# An antibody Fv against a YqzH-like protein

The target is a YqzH-like protein from Bacillaceae, possibly a single domain of it, and the binder is an antibody Fv with a heavy and a light chain.

Target sequence: MERNLVKKMIRNCFVQYQHNVESVPLSEEEYEKMAEEVSKVVAQDPASDVFDVVNDVVYEYLSKW

Starting design: VH: EVQLQQSGADLVKPGASVKLSCTASGFTFTNPFIHWVKQRPEQGLEWIGRIHLEYVNIKYDPKFQGKATITTDTSSNTAYLQLSSLTSEDTAVYYCASYGYGTLFALGYWGQGTSVTVSS VL: DIQMTQSPASLSASVGETVTITCRASGNIKNRLAWYQQKQGKSPQLLVYSASKLADGVPSRFSGSGSGTQYSLKINSLQPEDFGSYYCQHSSASSQTFGGGTKLEIK

In silico complex, binder last:
């Protein structure tokens, strides 16, 4: 799974929930950590849908706040 | 604001197929999933599946695999639902829906519904 | 997959009363639950997301609550426009399961 594509999916998911790209509250380090988590989940379960995994990771982040 | 416009009602014979459309407009969201939901007369809501309009990533409820085929025209913000081998059990209103702006995976935008009637 | 059990299936109440509709999940859904209202002949409309957050424009007499496997929608001071059907939904990216619905009739 290409890391830059996963990061784009994460950013797009945040834009959906945060209105625009300027209001997304993540540092590059946080994006990288989330992308690594997505990649780990997909690697552990190759039958998983990467879009579902991305949305779940973003949901867990947003639900803590 | 997102608007979901669905194709018109259809009266069809058993054994035929039908293809329904849902066109999204007036939106600026970057995560464009379209969901399809079935409602038989006087019955509840059943989720059929969903598609990401940009990446063409598709997921079905197992109950509808083989019955439903979801596609998109990547240039037009349109999702399609094709129903095959129609029977009376397919008589229903079919809705398209998308995630609400600022909600967490809840379906905040709904089309007007398309009535499909399968008559012998 | 998560199963959603909604009760009651039908309910009659008078204007001004408070009613509660419940939804039970077969496993912990971590507040990933939505409530919808559907008036006869109309599309569903989102009322509540994330178990307790009101969608824009929804009157404050509606409230959602619950956690884990047990969730409720409460309607305070019932109004004539509140009659119709109500559905809960497990609203996760990985799972989209509706409850069986509750038909609310105004006496």
């Amino acid at each position: 799974m290409e890391r830059n594509l996963v990061k784009k999916m994460i950013r797009n998911c945040f834009v959906q929930y945060q209105h625009n790209v300027e209001s997304v509250p993540l540092s590059e380090e946080e994006y990288e950590k989330m992308a690594e988590e997505v990649s780990k989940v997909v690697a552990q379960d190759p039958a998983s849908d990467v879009f579902d995994v991305v949305n779940d990771v973003v949901y867990e982040y947003l639900s803590k706040w | 604001e997102v608007q979901l416009q669905q194709s018109g009602a259809d009266l069809v014979k058993p054994g035929a197929s039908v293809k329904l459309s849902c066109t999204a407009s007036g939106f600026t969201f970057t995560n464009p999933f379209i969901h399809w939901v079935k409602q038989r007369p006087e019955q509840g809501l059943e989720w059929i599946g969903r598609i990401h309009l940009e990446y063409v990533n598709i997921k079905y409820d197992p109950k509808f695999q083989g019955k439903a085929t979801i596609t998109t025209d990547t240039s037009s913000n349109t999702a399609y639902l094709q129903l095959s081998s129609l029977t009376s059990e397919d008589t229903a209103v079919y809705y398209c829906a998308s995630y609400g702006y600022g909600t967490l995976f809840a379906l905040g935008y709904w089309g007007q519904g398309t009535s499909v009637t399968v008559s012998s | 997959d998560i199963q959603m059990t909604q009760s009651p299936a039908s309910l009659s109440a008078s204007v001004g009363e408070t009613v509660t509709i419940t939804c039970r999940a077969s496993g912990n859904i971590k507040n990933r639950l939505a409530w919808y209202q559907q008036k006869q002949g109309k599309s569903p409309q989102l009322l509540v997301y994330s178990a307790s957050k009101l969608a824009d424009g929804v009157p404050s007499r509606f409230s959602g609550s619950g956690s884990g496997t047990q969730y409720s929608l409460k309607i305070n001071s019932l109004q004539p426009e509140d009659f119709g059907s109500y559905y809960c939904q497990h609203s996760s990216a990985s799972s989209q399961t509706f409850g069986g619905g509750t038909k609310l009739e105004i006496k």

Residues are numbered sequentially along each chain, not by an antibody scheme. Every structure and outcome here comes from prediction, and none from laboratory measurement.

The starting Fv sits on a largely helical surface. Heavy Phe33, His52, Tyr55 and Asn57 gather around target Phe51, while heavy Leu104 and Phe105 lie against target Tyr17 and Tyr59. Heavy Arg50 forms salt bridges with target Asp49 and Asp52, heavy Lys59 with Asp52, and light Arg32 with Asp56 and Glu60.

Each variant is built on and compared with the parent, the best design at that point.

## The heavy loops and the light-chain rim

The first variant combines heavy Y55W, K59H and Y101N, and the modelled interface deteriorates. In the parent, these positions pack on target Leu5 and Phe51, pair with Asp52 and touch His19, respectively. The variant has no reliable placement, so the cause cannot be traced.

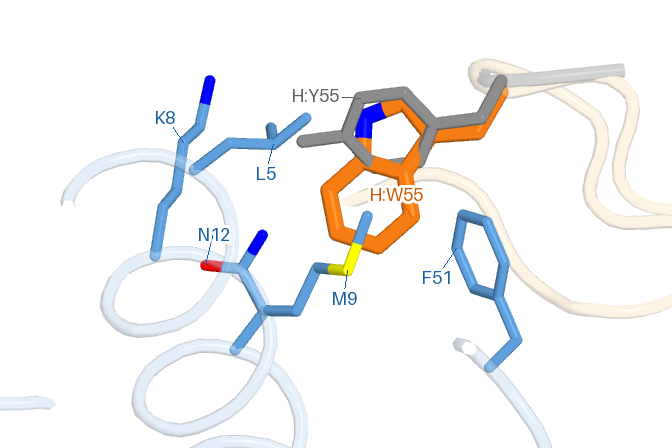
Heavy Y55W near target Leu5, Met9 and Phe51, overlaid on the parent's pose, with the old side chain gray, the new one orange and target residues blue. Here and below, any dashes link polar atoms that lie close in one sampled model; a bond that most other predictions lack is treated as absent in the text.

Heavy F33H, K59H and F105L with light S50F are predicted to be damaging. Again, no dependable pose emerges. Two phenylalanines that covered target aromatics are gone, as is a salt bridge, and any of these losses could matter.

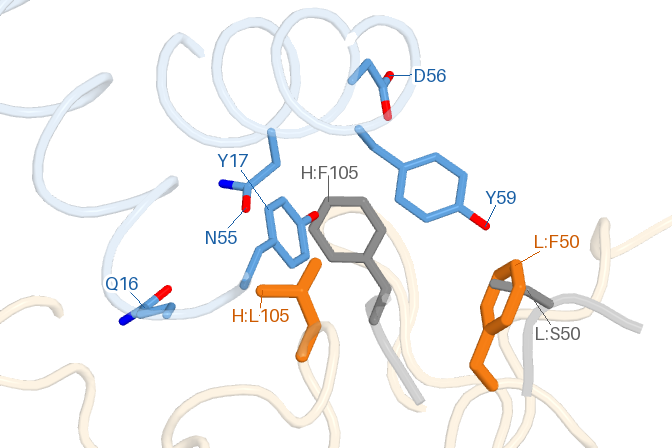
Heavy F105L and light S50F beside target Tyr17, Asn55 and Tyr59.

Heavy N31Y and Y101N with light A93N are predicted to be tolerated, with no net change. Heavy Asn101 adds a hydrogen bond to the backbone of target His19, and light Asn93 adds one to Asp52. However, heavy Tyr31 only grazes Gln16 and lacks the old bond to Asn55, and heavy Glu54 loses its salt bridge to Lys8. Gains and losses may cancel.

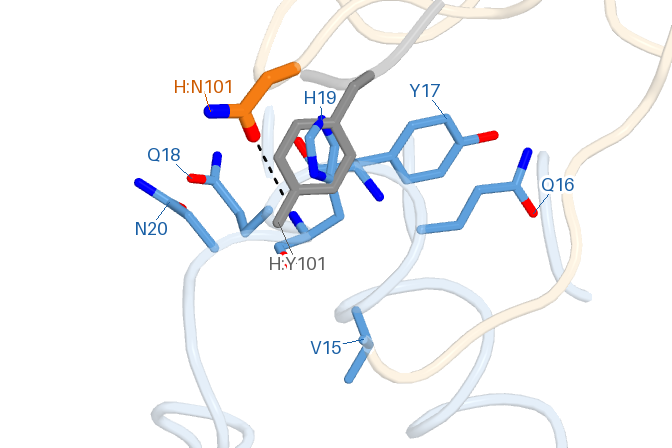
Heavy Y101N against the target stretch from Val15 to Asn20.

With heavy G100D, Y101F and G102D, the modelled interface deteriorates. The parent's Gly102 makes a backbone-to-backbone hydrogen bond with target Gln16, whereas the variant cannot be placed with confidence. Two new carboxylates may suit this acidic target poorly, or the loop may need glycine's flexibility.

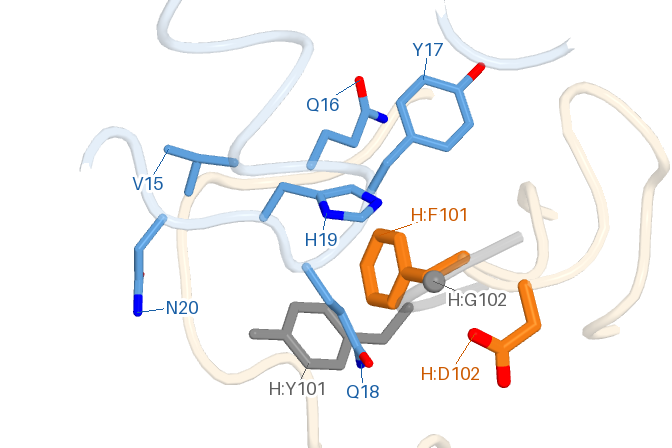
Heavy Y101F and G102D near target Gln16, Tyr17 and His19.

Heavy Y55W and Y101N with light A93N are predicted to be advantageous, and this variant becomes the parent. Heavy Trp55 keeps the contacts with target Leu5 and Phe51 and also reaches Met9. Heavy Asn101 bonds to the His19 backbone, while light Asn93 rests on Asn55 as alanine did. The two asparagines brought no net gain alongside N31Y, which suggests that the broader tryptophan ring helps, although it did not rescue the first variant.

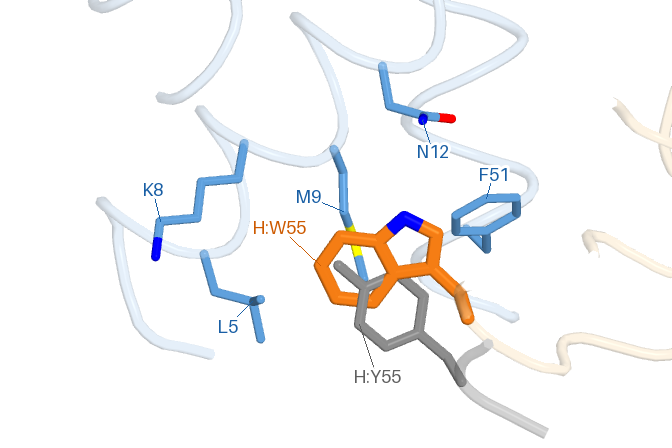
Heavy Y55W among target Leu5, Lys8, Met9, Asn12 and Phe51.

## Around target Asp49 and Gln16

The next variant carries heavy P32A, N57S and Y109E with light S94I, and the modelled interface deteriorates. No trustworthy pose remains. Heavy Asn57 had bonded to target Asp49 and packed on Phe51, and serine may be too short to do both. Isoleucine at light 94 could also be a poor neighbor for target Asp52.

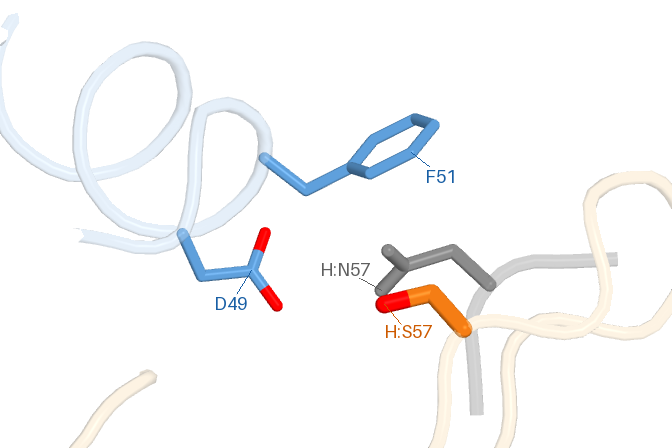
Heavy N57S beside target Asp49 and Phe51.

Heavy N31Y and N57H with light K30H and S92F improve the modelled interface, and all four are carried forward. Heavy His57 retains the hydrogen bond to target Asp49 and now packs on it as well as on Phe51, as befits a polar ring. Heavy Tyr31 bonds through its backbone to Gln16. Light His30 only brushes Tyr59, and light Phe92 has no lasting contact. The heavy mutations are thus the likelier contributors, though neither is tested alone here.

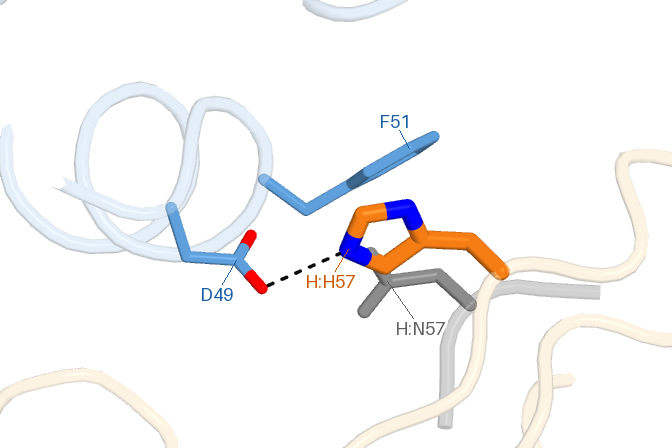
Heavy N57H beside target Asp49 and Phe51.

Heavy P32Y alone is predicted to be advantageous and joins the parent. Proline scarcely reached target Gln16, whereas tyrosine packs on Val15, Gln16 and His19 and hydrogen-bonds to the Val15 backbone. Heavy Tyr31 gains a backbone bond to Asn12, while heavy Thr28 and Phe29 give up contacts. A large ring with a polar tip appears to suit this partly polar surface.

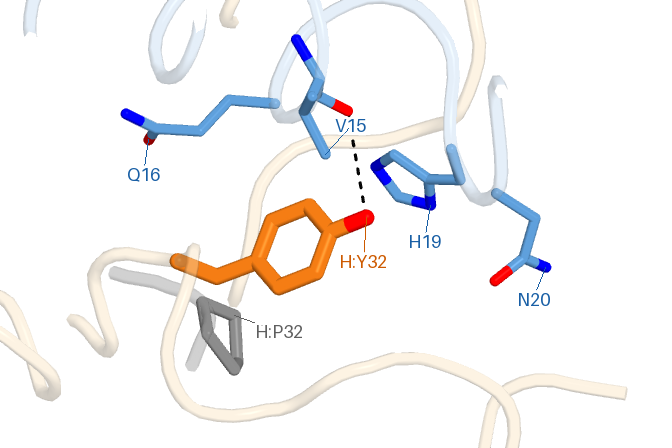
Heavy P32Y near target Val15, Gln16, His19 and Asn20.

When heavy K59H is paired with light S95P, the modelled interface improves, giving a new parent. Heavy 59 trades its salt bridge with target Asp52 for packing and a hydrogen bond on Asp49. Light Pro95 makes no stable contact, but neighboring Ser94 gains a backbone bond to Asp52, perhaps because proline shapes the loop. K59H also appeared in two unfavorable variants, so its value may depend on its company.

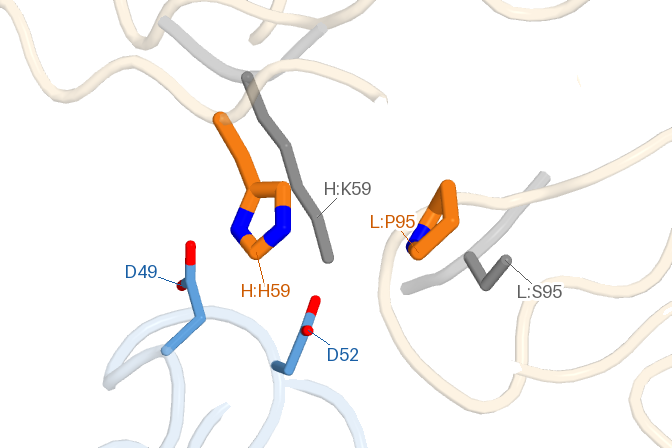
Heavy K59H and light S95P with target Asp49 and Asp52.

## The center of the site and its aromatic patches

Heavy Y31F, F33Y and R50N are predicted to be severely damaging. Phe31 loses its hold on target Asn12 and Val15, and the ring at heavy 33 moves from Phe51 to Gln16. Asn50, shorter and neutral, replaces neither of arginine's salt bridges to Asp49 and Asp52. Losing that charge is a plausible cause, but the three effects cannot be separated.

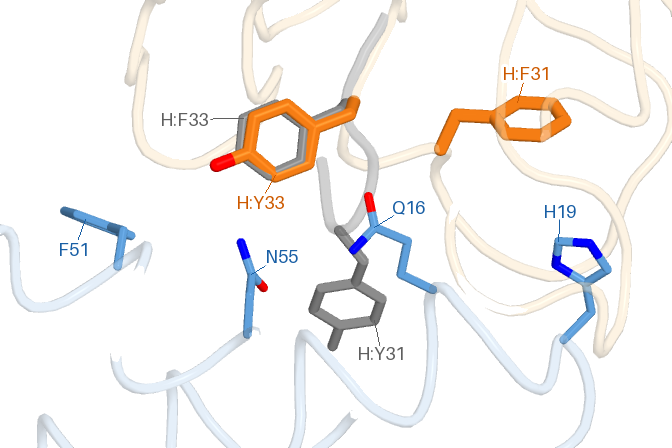
Heavy Y31F and F33Y near target Gln16, His19, Phe51 and Asn55, with the parent overlaid on the new pose.

On its own, heavy G102R is predicted to be tolerated without benefit, so glycine stays. The backbone bond, which in this parent goes to target Tyr17, survives, and arginine adds packing on the same residue. Glycine is evidently not essential here, which makes lost flexibility at 102 a weaker explanation for the earlier G102D variant.

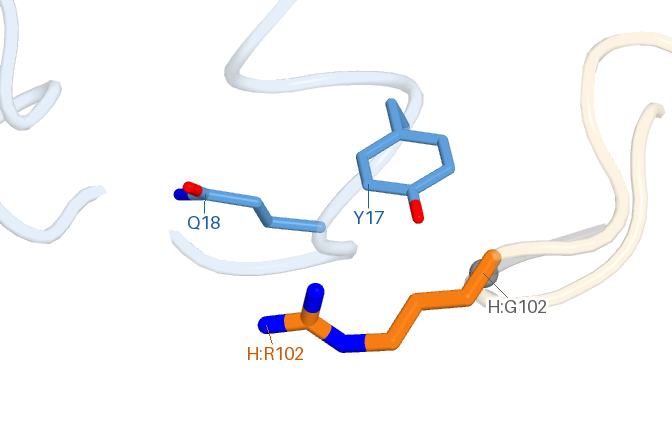
Heavy G102R beside target Tyr17 and Gln18.

The modelled interface deteriorates with heavy Y32N, H52Y and W55Y plus light S94Y. Heavy Asn32 only skims target Gln16 and His19, and heavy Tyr52 lacks histidine's bond to Asn12. Heavy Tyr55 keeps Met9 and Phe51 but loses tryptophan's reach to Leu5, Lys8 and Asn12. Light Tyr94 drops serine's hydrogen bonds to Asp52. All four positions lose something, so the cost may be shared.

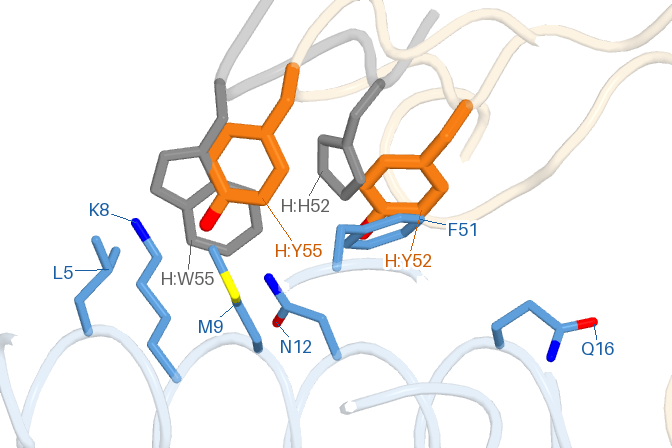
Heavy W55Y and H52Y near target Leu5, Met9, Asn12 and Phe51.

The single reversion heavy H57N is predicted to be highly damaging. Histidine's hold on target Asp49 and Phe51 gives way to a complex with no credible pose. Asparagine served here in the starting design, so the contacts alone do not explain so large a drop. The altered interface may have come to depend on the ring.

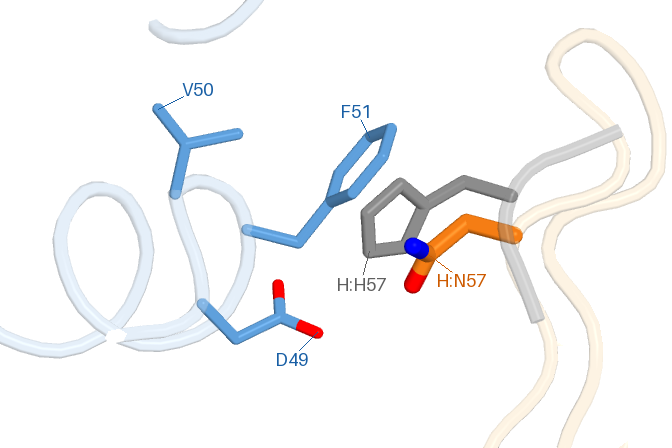
Heavy H57N with target Asp49, Val50 and Phe51.

With heavy F33E and F105G and light R32Y, the modelled interface deteriorates sharply. Heavy Glu33 leaves target Phe51 for Gln16, and heavy Gly105 has no side chain to replace the packing on Cys13 and Tyr59. Light Tyr32 still lies on Tyr59, but offers a hydrogen bond to Glu60 in place of salt bridges to Asp56 and Glu60. Both hydrophobic cover and charge pairing probably suffer.

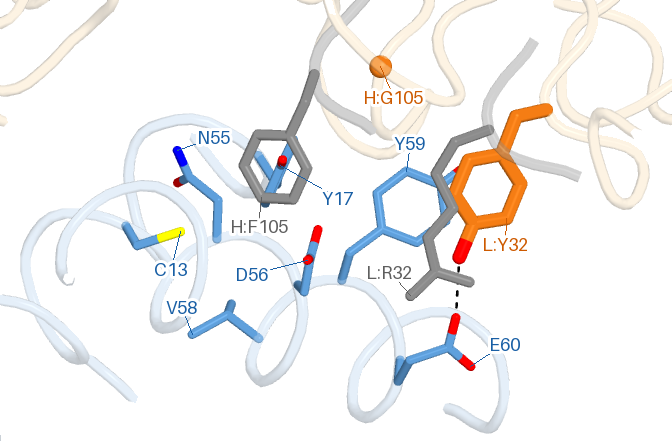
Light R32Y and heavy F105G near target Cys13, Asp56, Tyr59 and Glu60.

Heavy F33Y with L104M is predicted to be damaging. Met104 keeps leucine's contacts with target Tyr17, Tyr59 and Leu62 and extends to Ser63. Tyr33 again leaves Phe51 for Gln16, while heavy His52 loses its Phe51 packing and heavy Arg50 its bridge to Asp49. This suggests that the added hydroxyl disturbs the cluster around Phe51, though methionine may contribute.

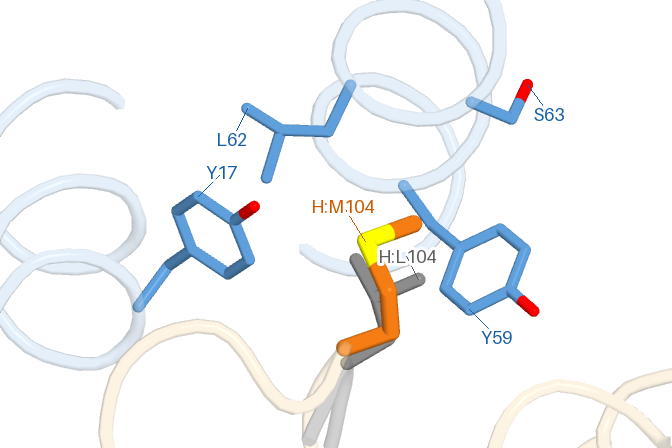
Heavy L104M among target Tyr17, Tyr59, Leu62 and Ser63.

Heavy L104P with light S94Q makes the modelled interface deteriorate greatly, and no convincing pose is found. Proline may bend the loop away from target Tyr17, Tyr59 and Leu62, and glutamine may be too long to reproduce serine's bonds to Asp52.

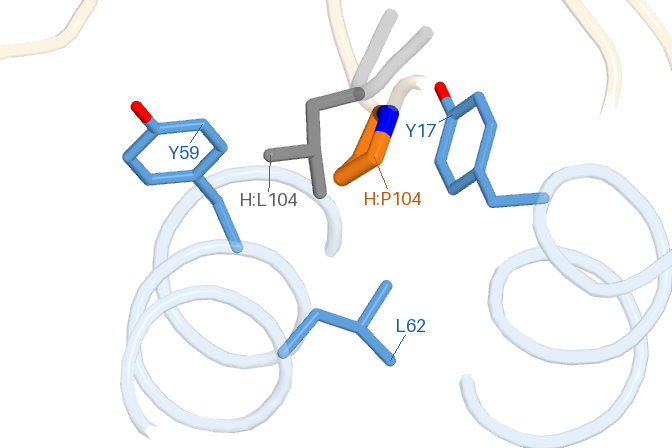
Heavy L104P near target Tyr17, Tyr59 and Leu62.

## What the target asks of a binder

The best design overall is the parent that gained heavy K59H and light S95P. It also carries heavy N31Y, P32Y, Y55W, N57H and Y101N, and light K30H, S92F and A93N. Its modelled interface is far better than the starting one, though predicted with only moderate confidence.

Final design: VH: EVQLQQSGADLVKPGASVKLSCTASGFTFTYYFIHWVKQRPEQGLEWIGRIHLEWVHIHYDPKFQGKATITTDTSSNTAYLQLSSLTSEDTAVYYCASYGNGTLFALGYWGQGTSVTVSS VL: DIQMTQSPASLSASVGETVTITCRASGNIHNRLAWYQQKQGKSPQLLVYSASKLADGVPSRFSGSGSGTQYSLKINSLQPEDFGSYYCQHSFNSPQTFGGGTKLEIK

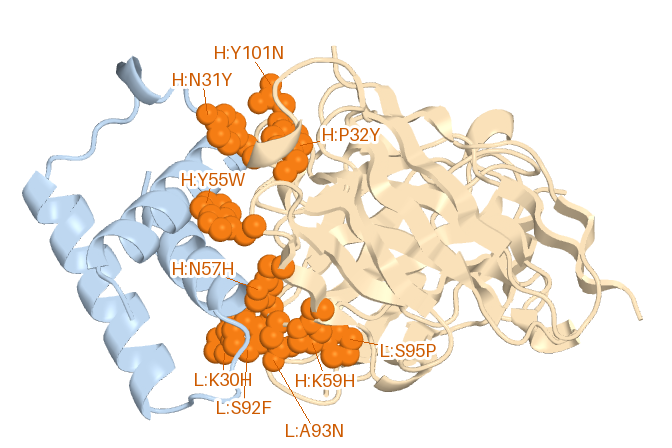
The final complex, with the target pale blue, the binder pale orange and side chains that differ from the start as orange spheres.

The predictions favor rings around target Phe51: phenylalanine at heavy 33, histidine at heavy 52 and 57, and tryptophan at heavy 55, which also spans the helix from Leu5 to Asn12. They favor tyrosines at heavy 31 and 32 beside target Val15 and Gln16, and hydrophobic heavy Leu104 and Phe105 on the patch around Tyr59. The target's acidic residues are best met by arginines at heavy 50 and light 32, with hydrogen bonds from heavy His57, heavy His59 and light Ser94.

The predictions argue against polar replacements at heavy 33, smaller side chains at heavy 57 or 105, proline at heavy 104, bulk at light 94, added acidic residues and removal of either arginine. Only the preferences for heavy Tyr32 and His57 rest on single mutations, and the others are inferred from combinations.